Engineer: The target is a bacterial antibiotic biosynthesis monooxygenase: MIARTWNGRVPAHHADGFERHLLATGVAEAARLAGYAGAQILRDEANGHVEFRLITYWDDWAAIRRFAGEELTAAVLYPGDEAYELIPGTTVRHHLVSFGHPLTERPDAA

The starting binder is a nanobody: QVQLQESGGGLVQAGGSLRLSCAASGSISSSNAMGWYRQAPGKQREFVAISFFEYTDLAGSVKGRFTISRDNAKNTVYLQMNSLEPEDTAVYYCNVFGRREFYWGQGTQVTVSA

Predicted starting complex, target first:
Amino acid sequence: MIARTWNGRVPAHHADGFERHLLATGVAEAARLAGYAGAQILRDEANGHVEFRLITYWDDWAAIRRFAGEELTAAVLYPGDEAYELIPGTTVRHHLVSFGHPLTERPDAA
Amino acid sequence: QVQLQESGGGLVQAGGSLRLSCAASGSISSSNAMGWYRQAPGKQREFVAISFFEYTDLAGSVKGRFTISRDNAKNTVYLQMNSLEPEDTAVYYCNVFGRREFYWGQGTQVTVSA
Repeated sequence: MIARTWNGRVPAHHADGFERHLLATGVAEAARLAGYAGAQILRDEANGHVEFRLITYWDDWAAIRRFAGEELTAAVLYPGDEAYELIPGTTVRHHLVSFGHPLTERPDAA
Repeated sequence: QVQLQESGGGLVQAGGSLRLSCAASGSISSSNAMGWYRQAPGKQREFVAISFFEYTDLAGSVKGRFTISRDNAKNTVYLQMNSLEPEDTAVYYCNVFGRREFYWGQGTQVTVSA
């Protein structure tokens, strides 16, 4: 399993809208592909901005190539990003997942 | 190419209910994110709800009153609107993201009278 990590930053007043945009574009597109294994969105707020980290999980490199094409380290960017004043990471990092433990579900969601 | 058709809008008294539907044509599936937005006169379009696979989310202002659901066999998303308030009056738009584009419906008017 391979983790693919993207980072981008928006003004804080755009953060909620951008998260929904990111779900509808990057996450949803990735989730349609064979070999997609999950995703997480992480947020860190500082100095009037929110930094987003999108981590997508993939079975293998072939799955990632179906999503990203041959330029594996290039970020996949989407139309409409500019409406949120996105400062995008243009590259991504990949890591082999050597250990994972499922997140504990919240009692209200269970 | 995707086309969206909203329906189910109308006039309702405060406290009433409506169910909006959005039928999509073209190649979409449960993995395509579909959402509802609304625009009141003189205001910006605002998020209402999104559905993609088993994930759903609703705007805080409608949480507990509205529910989003899908019928993937019909390529249709629904917005069940309960306990309607005059502040819910708006044109409601459906959207979907697919083939690297956003597609929008023409909108359906919802009017909630006091």

Where do they meet?

Analyst: Mainly along a helical stretch of the target from R20 to R32, with helical F67 and loop residues V76, Y78 and P79 also at the site. The nanobody, numbered sequentially, uses all three CDRs and framework residue F47. Every structure and every effect on binding here is computed, not measured. Each mutant is compared with the template, the best design so far.

Engineer: What happens with F to Q at position 52 in CDR2? The phenylalanine rests on target V27 and A28.

Analyst: Computed binding goes down sharply, and the mutant has no reliable pose. Valine and alanine offer a nonpolar surface, which a polar amide probably covers poorly.

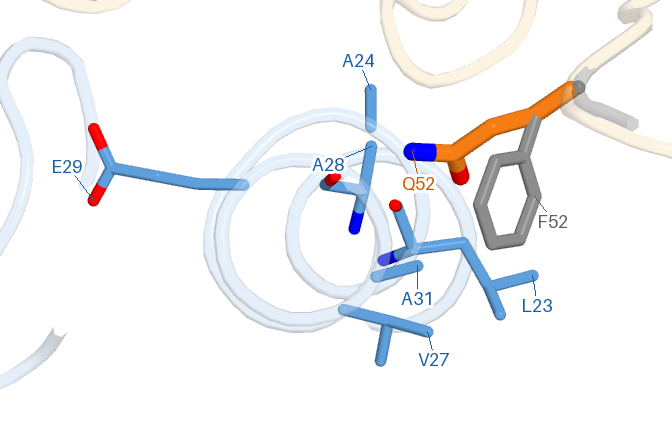
F to Q at position 52 near target V27 and A28, with the old side chain gray, the new one orange and target residues blue. Throughout, dashed lines are the polar contacts of just the one model drawn; the text goes by what most predictions agree on, which may be fewer bonds.

Engineer: Also in CDR2, take Y to F at position 55 with D to S at position 57. Y55 touches target L23, and D57 forms a salt bridge with target R20.

Analyst: The pair is predicted to diminish binding, and no dependable complex emerges. Losing the charge opposite R20 is a plausible cause, but the tyrosine hydroxyl goes too, so the effects can't be separated.

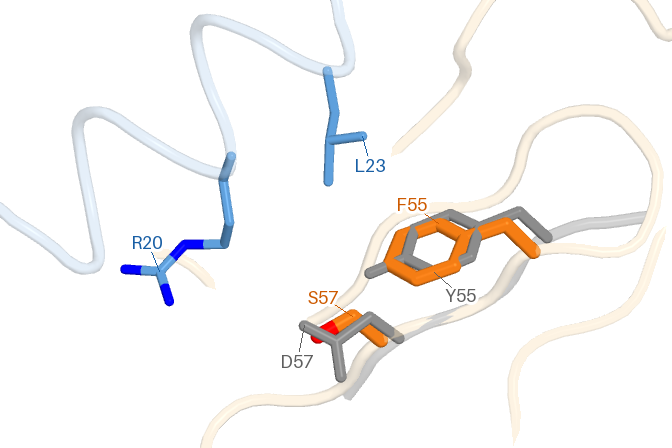
Y to F at position 55 and D to S at position 57, with target R20 and L23.

Engineer: And F to R at position 97 in CDR3? That ring lies against target A24, T25 and Y78.

Analyst: It comes out behind in the prediction, with its placement uncertain. A flexible, charged chain is probably a poor substitute for a flat ring between the helix and the loop.

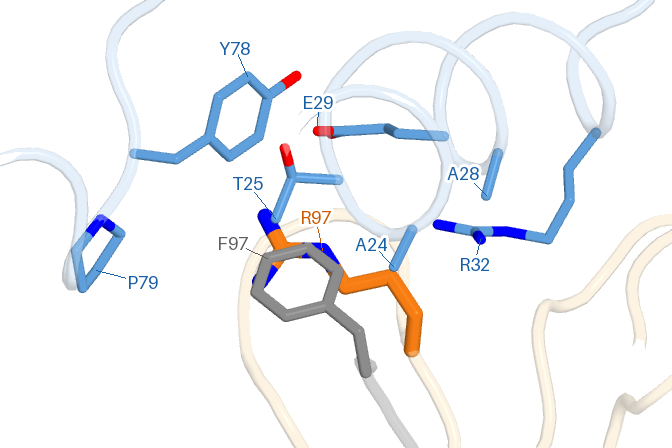
F to R at position 97, with target A24, T25 and Y78.

Engineer: What about I to F at position 50 in CDR2, where the isoleucine contacts target A24?

Analyst: That is predicted to boost binding, and the mutant becomes the template. F50 lies against target R20 and L23, although binder S31 loses its contact with target R32. The ring likely reaches further than isoleucine, covering the leucine and the nonpolar stem of the arginine.

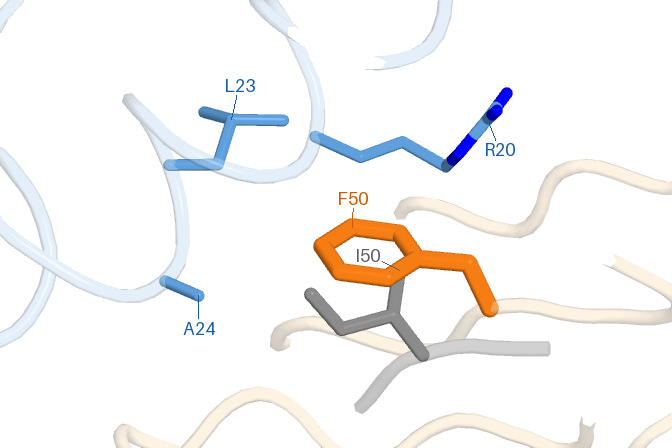
I to F at position 50, with target R20, L23 and A24.

Engineer: With F50 in place, consider R to T at position 100 in CDR3. The arginine now leans on target Y78.

Analyst: The mutation is predicted to be strongly deleterious, leaving no trustworthy pose. Threonine may be too short to reach the tyrosine, and it lacks a positive charge to suit nearby target E29.

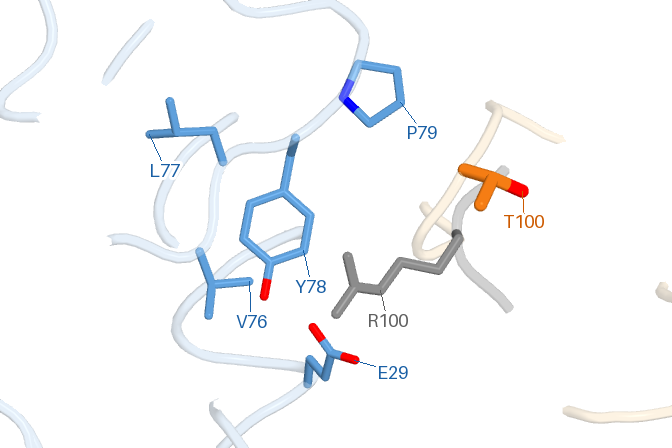
R to T at position 100, with target E29, Y78 and P79.

Engineer: How does Y to D at position 55 fare on its own? The tyrosine still meets target L23.

Analyst: It falls far behind in the prediction, and the binder can't be placed with confidence. Aspartate presumably offers the leucine little nonpolar surface, and its charge may sit badly near target E19.

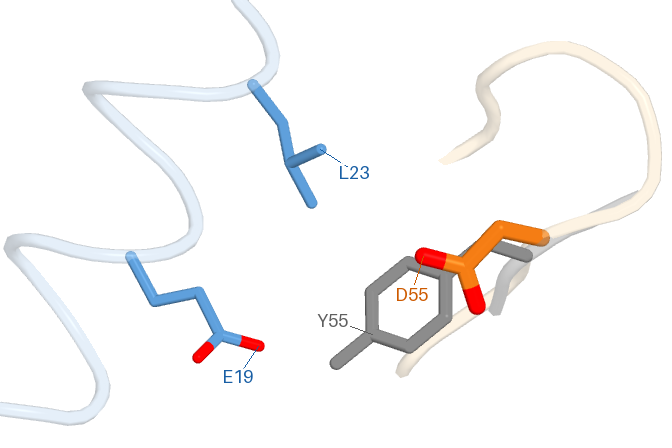
Y to D at position 55, with target E19 and L23.

Engineer: Take S to F at position 31 in CDR1, together with F to W at position 50. S31 only grazes target A28 and R32, while F50 covers target R20 and L23.

Analyst: Computed binding drops steeply, with no convincing complex. Both mutations add bulk, so crowding is a reasonable guess, but either could be responsible.

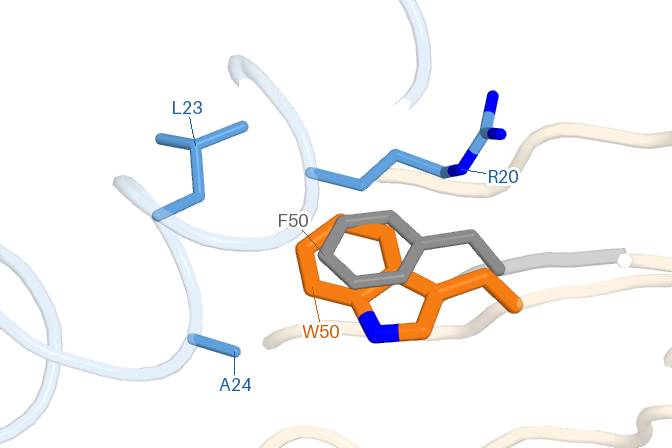
F to W at position 50, with target R20, L23 and A24.

Engineer: What does F to M at position 97 do? In this template the ring touches target A24, T25, E29 and Y78.

Analyst: It is predicted to diminish binding greatly, and the pose is unresolved. Methionine is hydrophobic, so that property alone seems insufficient. The ring's rigid shape may matter.

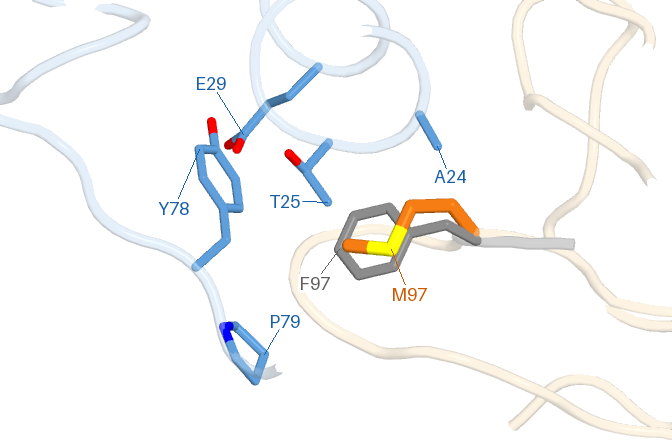
F to M at position 97, with target A24, T25, E29 and Y78.

Engineer: And R to A at position 100, replacing the side chain against target Y78?

Analyst: Computed binding goes down. The alanine merely brushes target E29 and P79, which fits a need for arginine's reach or charge. The contacts don't explain why it does less harm than threonine.

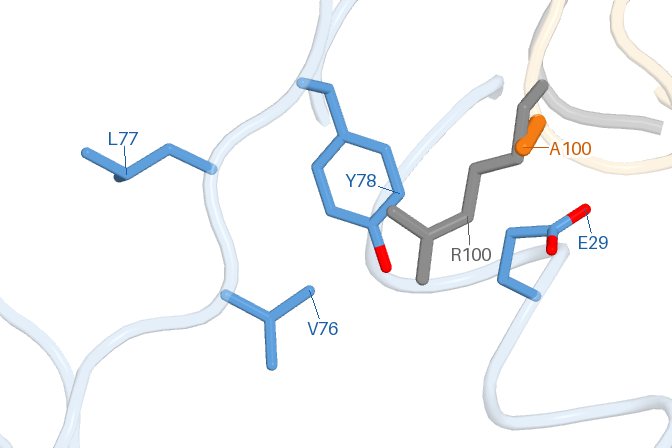
R to A at position 100, with target E29 and Y78.

Engineer: Suppose it's F to L at position 97, in that same space among target A24, T25, E29 and Y78.

Analyst: The prediction puts it far behind, without a credible pose. Like methionine, leucine keeps the nonpolar character but probably can't reproduce the broad aromatic face.

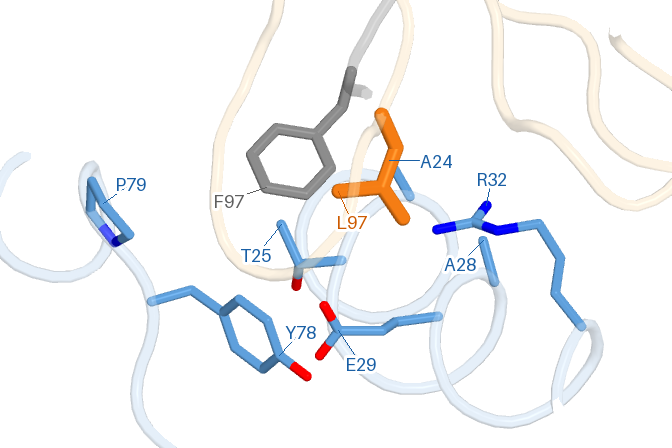
F to L at position 97, with target A24, T25, E29 and Y78.

Engineer: Then what about F to Q at position 97, putting an amide where the ring meets the helix and target Y78?

Analyst: This is predicted to be deleterious. Q97 retains only target A24, and binder F102 loses target H21. Loss of the ring is again the likely cause, though the contacts leave it unclear why glutamine suffers less than leucine or methionine.

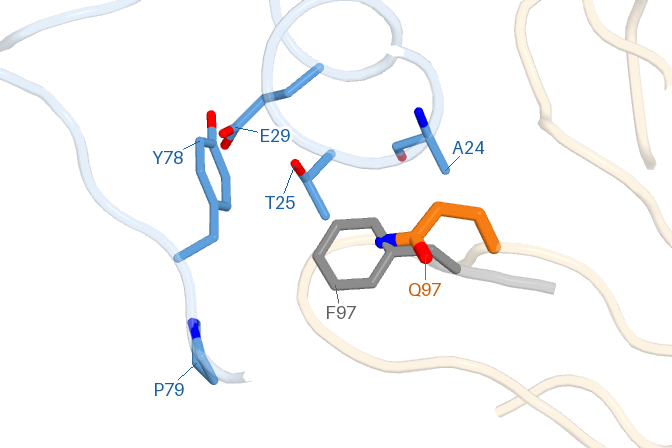
F to Q at position 97, with target A24, T25, E29 and Y78.

Engineer: How about R to Y at position 100, swapping the arginine beside target Y78 for an aromatic residue?

Analyst: Computed binding goes down a long way, and no reliable arrangement appears. Size alone apparently isn't enough. Taken with threonine and alanine, this suggests a preference for a long, flexible, positive side chain.

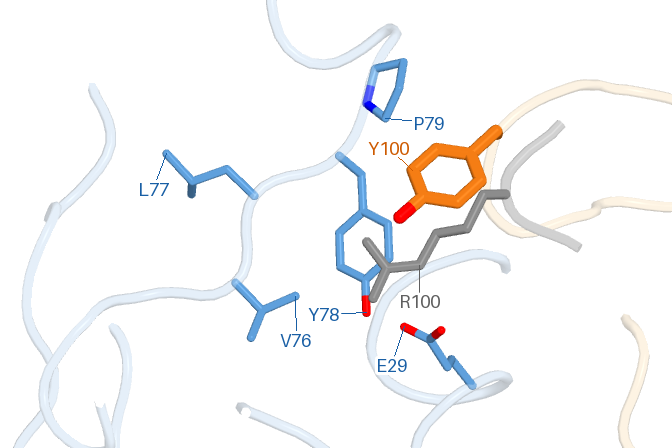
R to Y at position 100, with target E29, Y78 and P79.

Engineer: In CDR1, what follows from A to V at position 33? The alanine sits against target A24.

Analyst: The mutant comes out behind in the prediction. V33 still touches A24, and binder S31 regains target R32, but binder Y55 loses target L23. The branched side chain may nudge the binder out of its close fit along the helix.

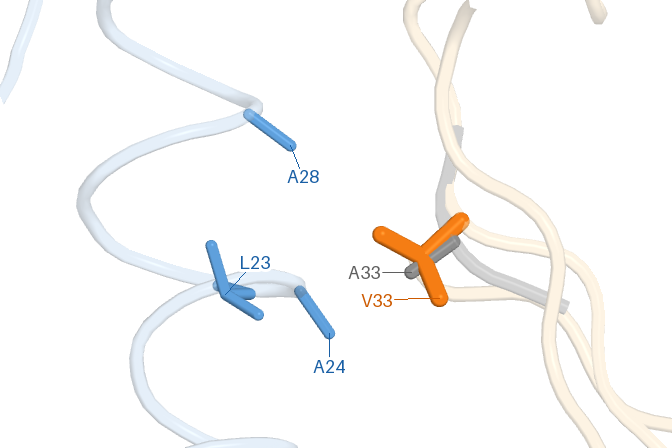
A to V at position 33, with target L23, A24 and A28.

Engineer: Consider F to R at position 52. The ring now spans target L23, V27 and A28.

Analyst: A large fall in binding is predicted, with no dependable pose. As with glutamine, the likely trouble is a polar group on a hydrophobic patch, this time with a full charge.

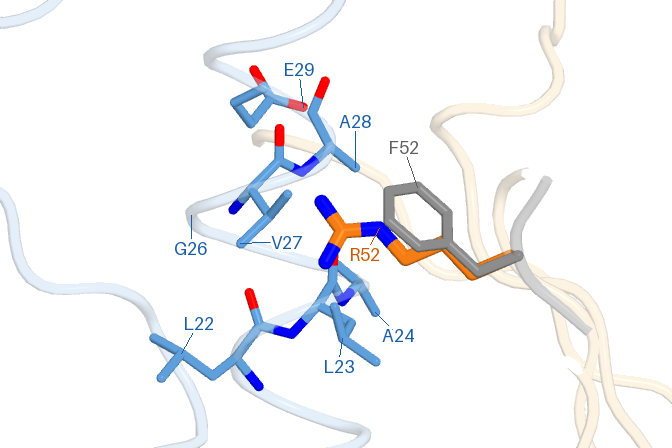
F to R at position 52, with target L23, V27 and A28.

Engineer: What about G to L at position 98 in CDR3? The glycine has no consistent contact with the target.

Analyst: Computed binding goes up, so L98 joins F50 in the template. The leucine makes no consistent contact in this mutant either, so contacts don't explain the gain. Replacing glycine might restrict the loop's flexibility and steady its neighbors F97 and R100.

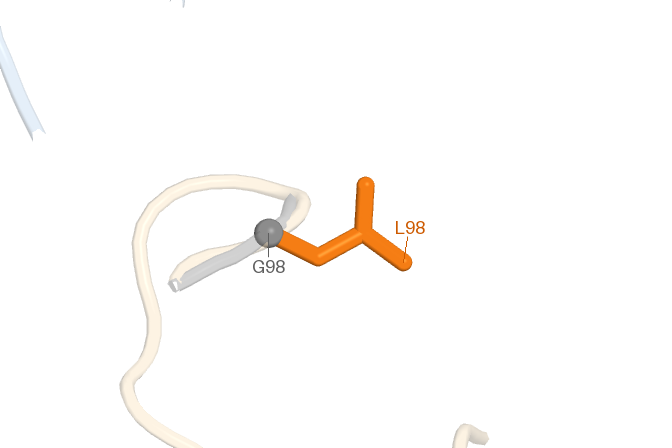
G to L at position 98, with no target residue close enough to draw.

Engineer: On that template, take S to T at position 31 and R to F at position 99 in CDR3. S31 contacts target R32, and R99 just skims target E29.

Analyst: Together they are predicted to be beneficial, and both are carried forward. Neither new side chain touches the target consistently. However, binder N32 gains hydrogen bonds to target R32 and the backbone of target A28, and F50 adds target A24. Meanwhile binder A33 loses A24, and F97 loses A24 and E29. The binder seems to settle differently on the helix, and neither mutation can be credited alone.

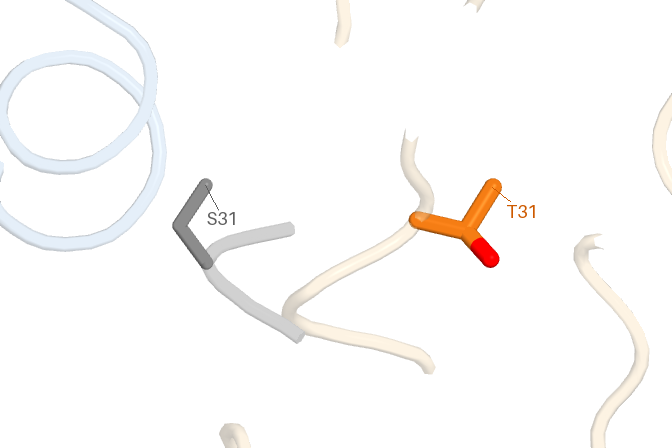
S to T at position 31, with no target residue close enough to draw.

Engineer: Now take F to I at position 50 with F to L at position 53, both in CDR2. F50 covers target R20, L23 and A24, and F53 touches target A31.

Analyst: That mutant comes out far behind in the prediction. I50 hardly reaches R20 and A24, and L53 has no consistent contact. Binder A33 and F97 regain A24, and F52 trades target L23 for A31. The hydrogen bonds from N32 to the A28 backbone and from the F97 backbone to target R32 disappear. The smaller side chains probably cover the helix less well. That agrees with the earlier result at position 50, but the share due to position 53 is unknown.

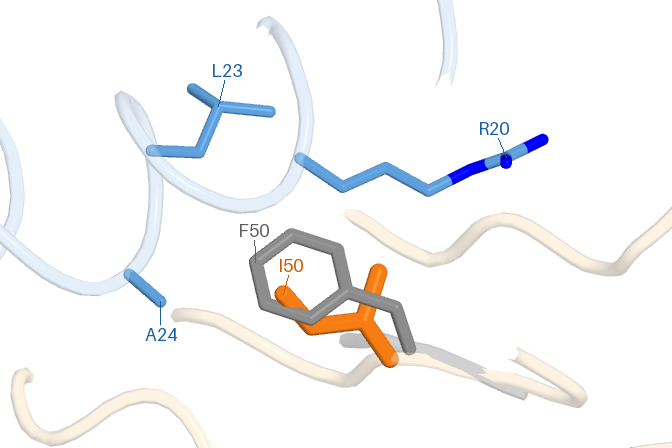
F to I at position 50, with target R20, L23 and A24.

Engineer: And D to I at position 57 alone, replacing the salt-bridge partner of target R20?

Analyst: It is predicted to diminish binding. Isoleucine only grazes R20, Y55 loses target L23, and the same N32 and F97 hydrogen bonds vanish, although A33 and F97 pick up target A24. The charge pair likely anchors this edge of the interface, which also fits the earlier mutant containing S57.

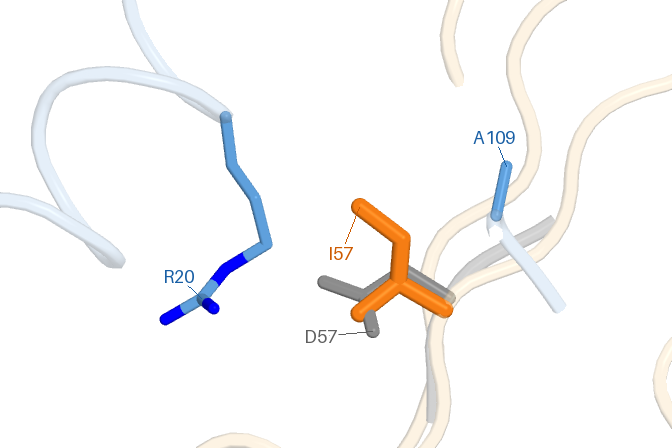
D to I at position 57, with target R20 and A109.

Engineer: What does S to N at position 30 in CDR1 do? The serine is in marginal contact with target R32.

Analyst: It is predicted to be neutral, and the template keeps its serine. Asparagine touches R32 just as lightly, so this peripheral position probably contributes little with either residue.

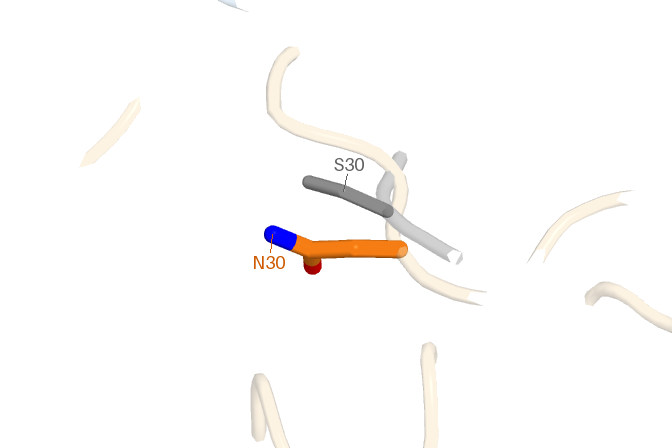
S to N at position 30, with no target residue close enough to draw.

Engineer: Which design is best overall?

Analyst: The one carrying T31, F50, L98 and F99: QVQLQESGGGLVQAGGSLRLSCAASGSISSTNAMGWYRQAPGKQREFVAFSFFEYTDLAGSVKGRFTISRDNAKNTVYLQMNSLEPEDTAVYYCNVFLFREFYWGQGTQVTVSA

It comes out far ahead of the start in the prediction, with moderate confidence in the modelled interface.

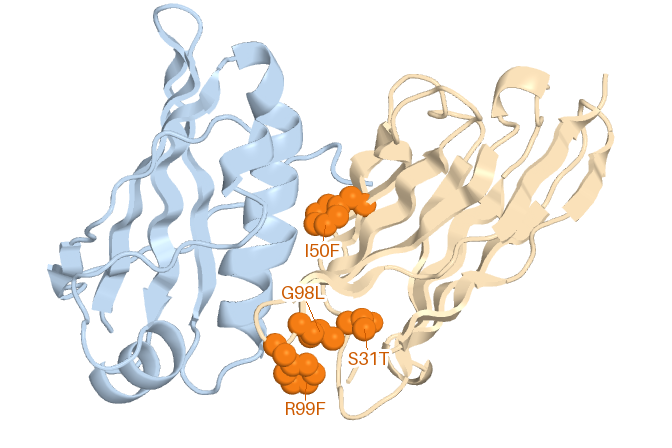
The final complex, with the target pale blue, the binder pale orange and side chains that differ from the start as orange spheres.

Engineer: So what does this target want from a binder?

Analyst: The predictions favor aromatic rings along its helix. Binder F50 covers target R20, L23 and A24, F52 covers L23, V27 and A28, and Y55 adds to L23. F97 links target T25 to Y78 and P79, and none of its tested replacements matches it. Binder F47, F53 and F102 extend the contact, though none is tested alone.

Around those rings, the predictions favor complementary charges: binder D57 against target R20, and binder R100 against target Y78, with a salt bridge to E29 in the final model. Binder N32 and the F97 backbone supply hydrogen bonds to target R32, and N32 also reaches the A28 backbone. Leucine is preferred to glycine at position 98 and ends up against R32, while T31 and F99 are supported only as a pair.

The changes to avoid, according to the predictions, are polar or charged replacements for the rings at 52, 55 and 97, aliphatic ones at 97, loss of the charge at 57 or 100, valine at 33, and added bulk at 31 and 50 together.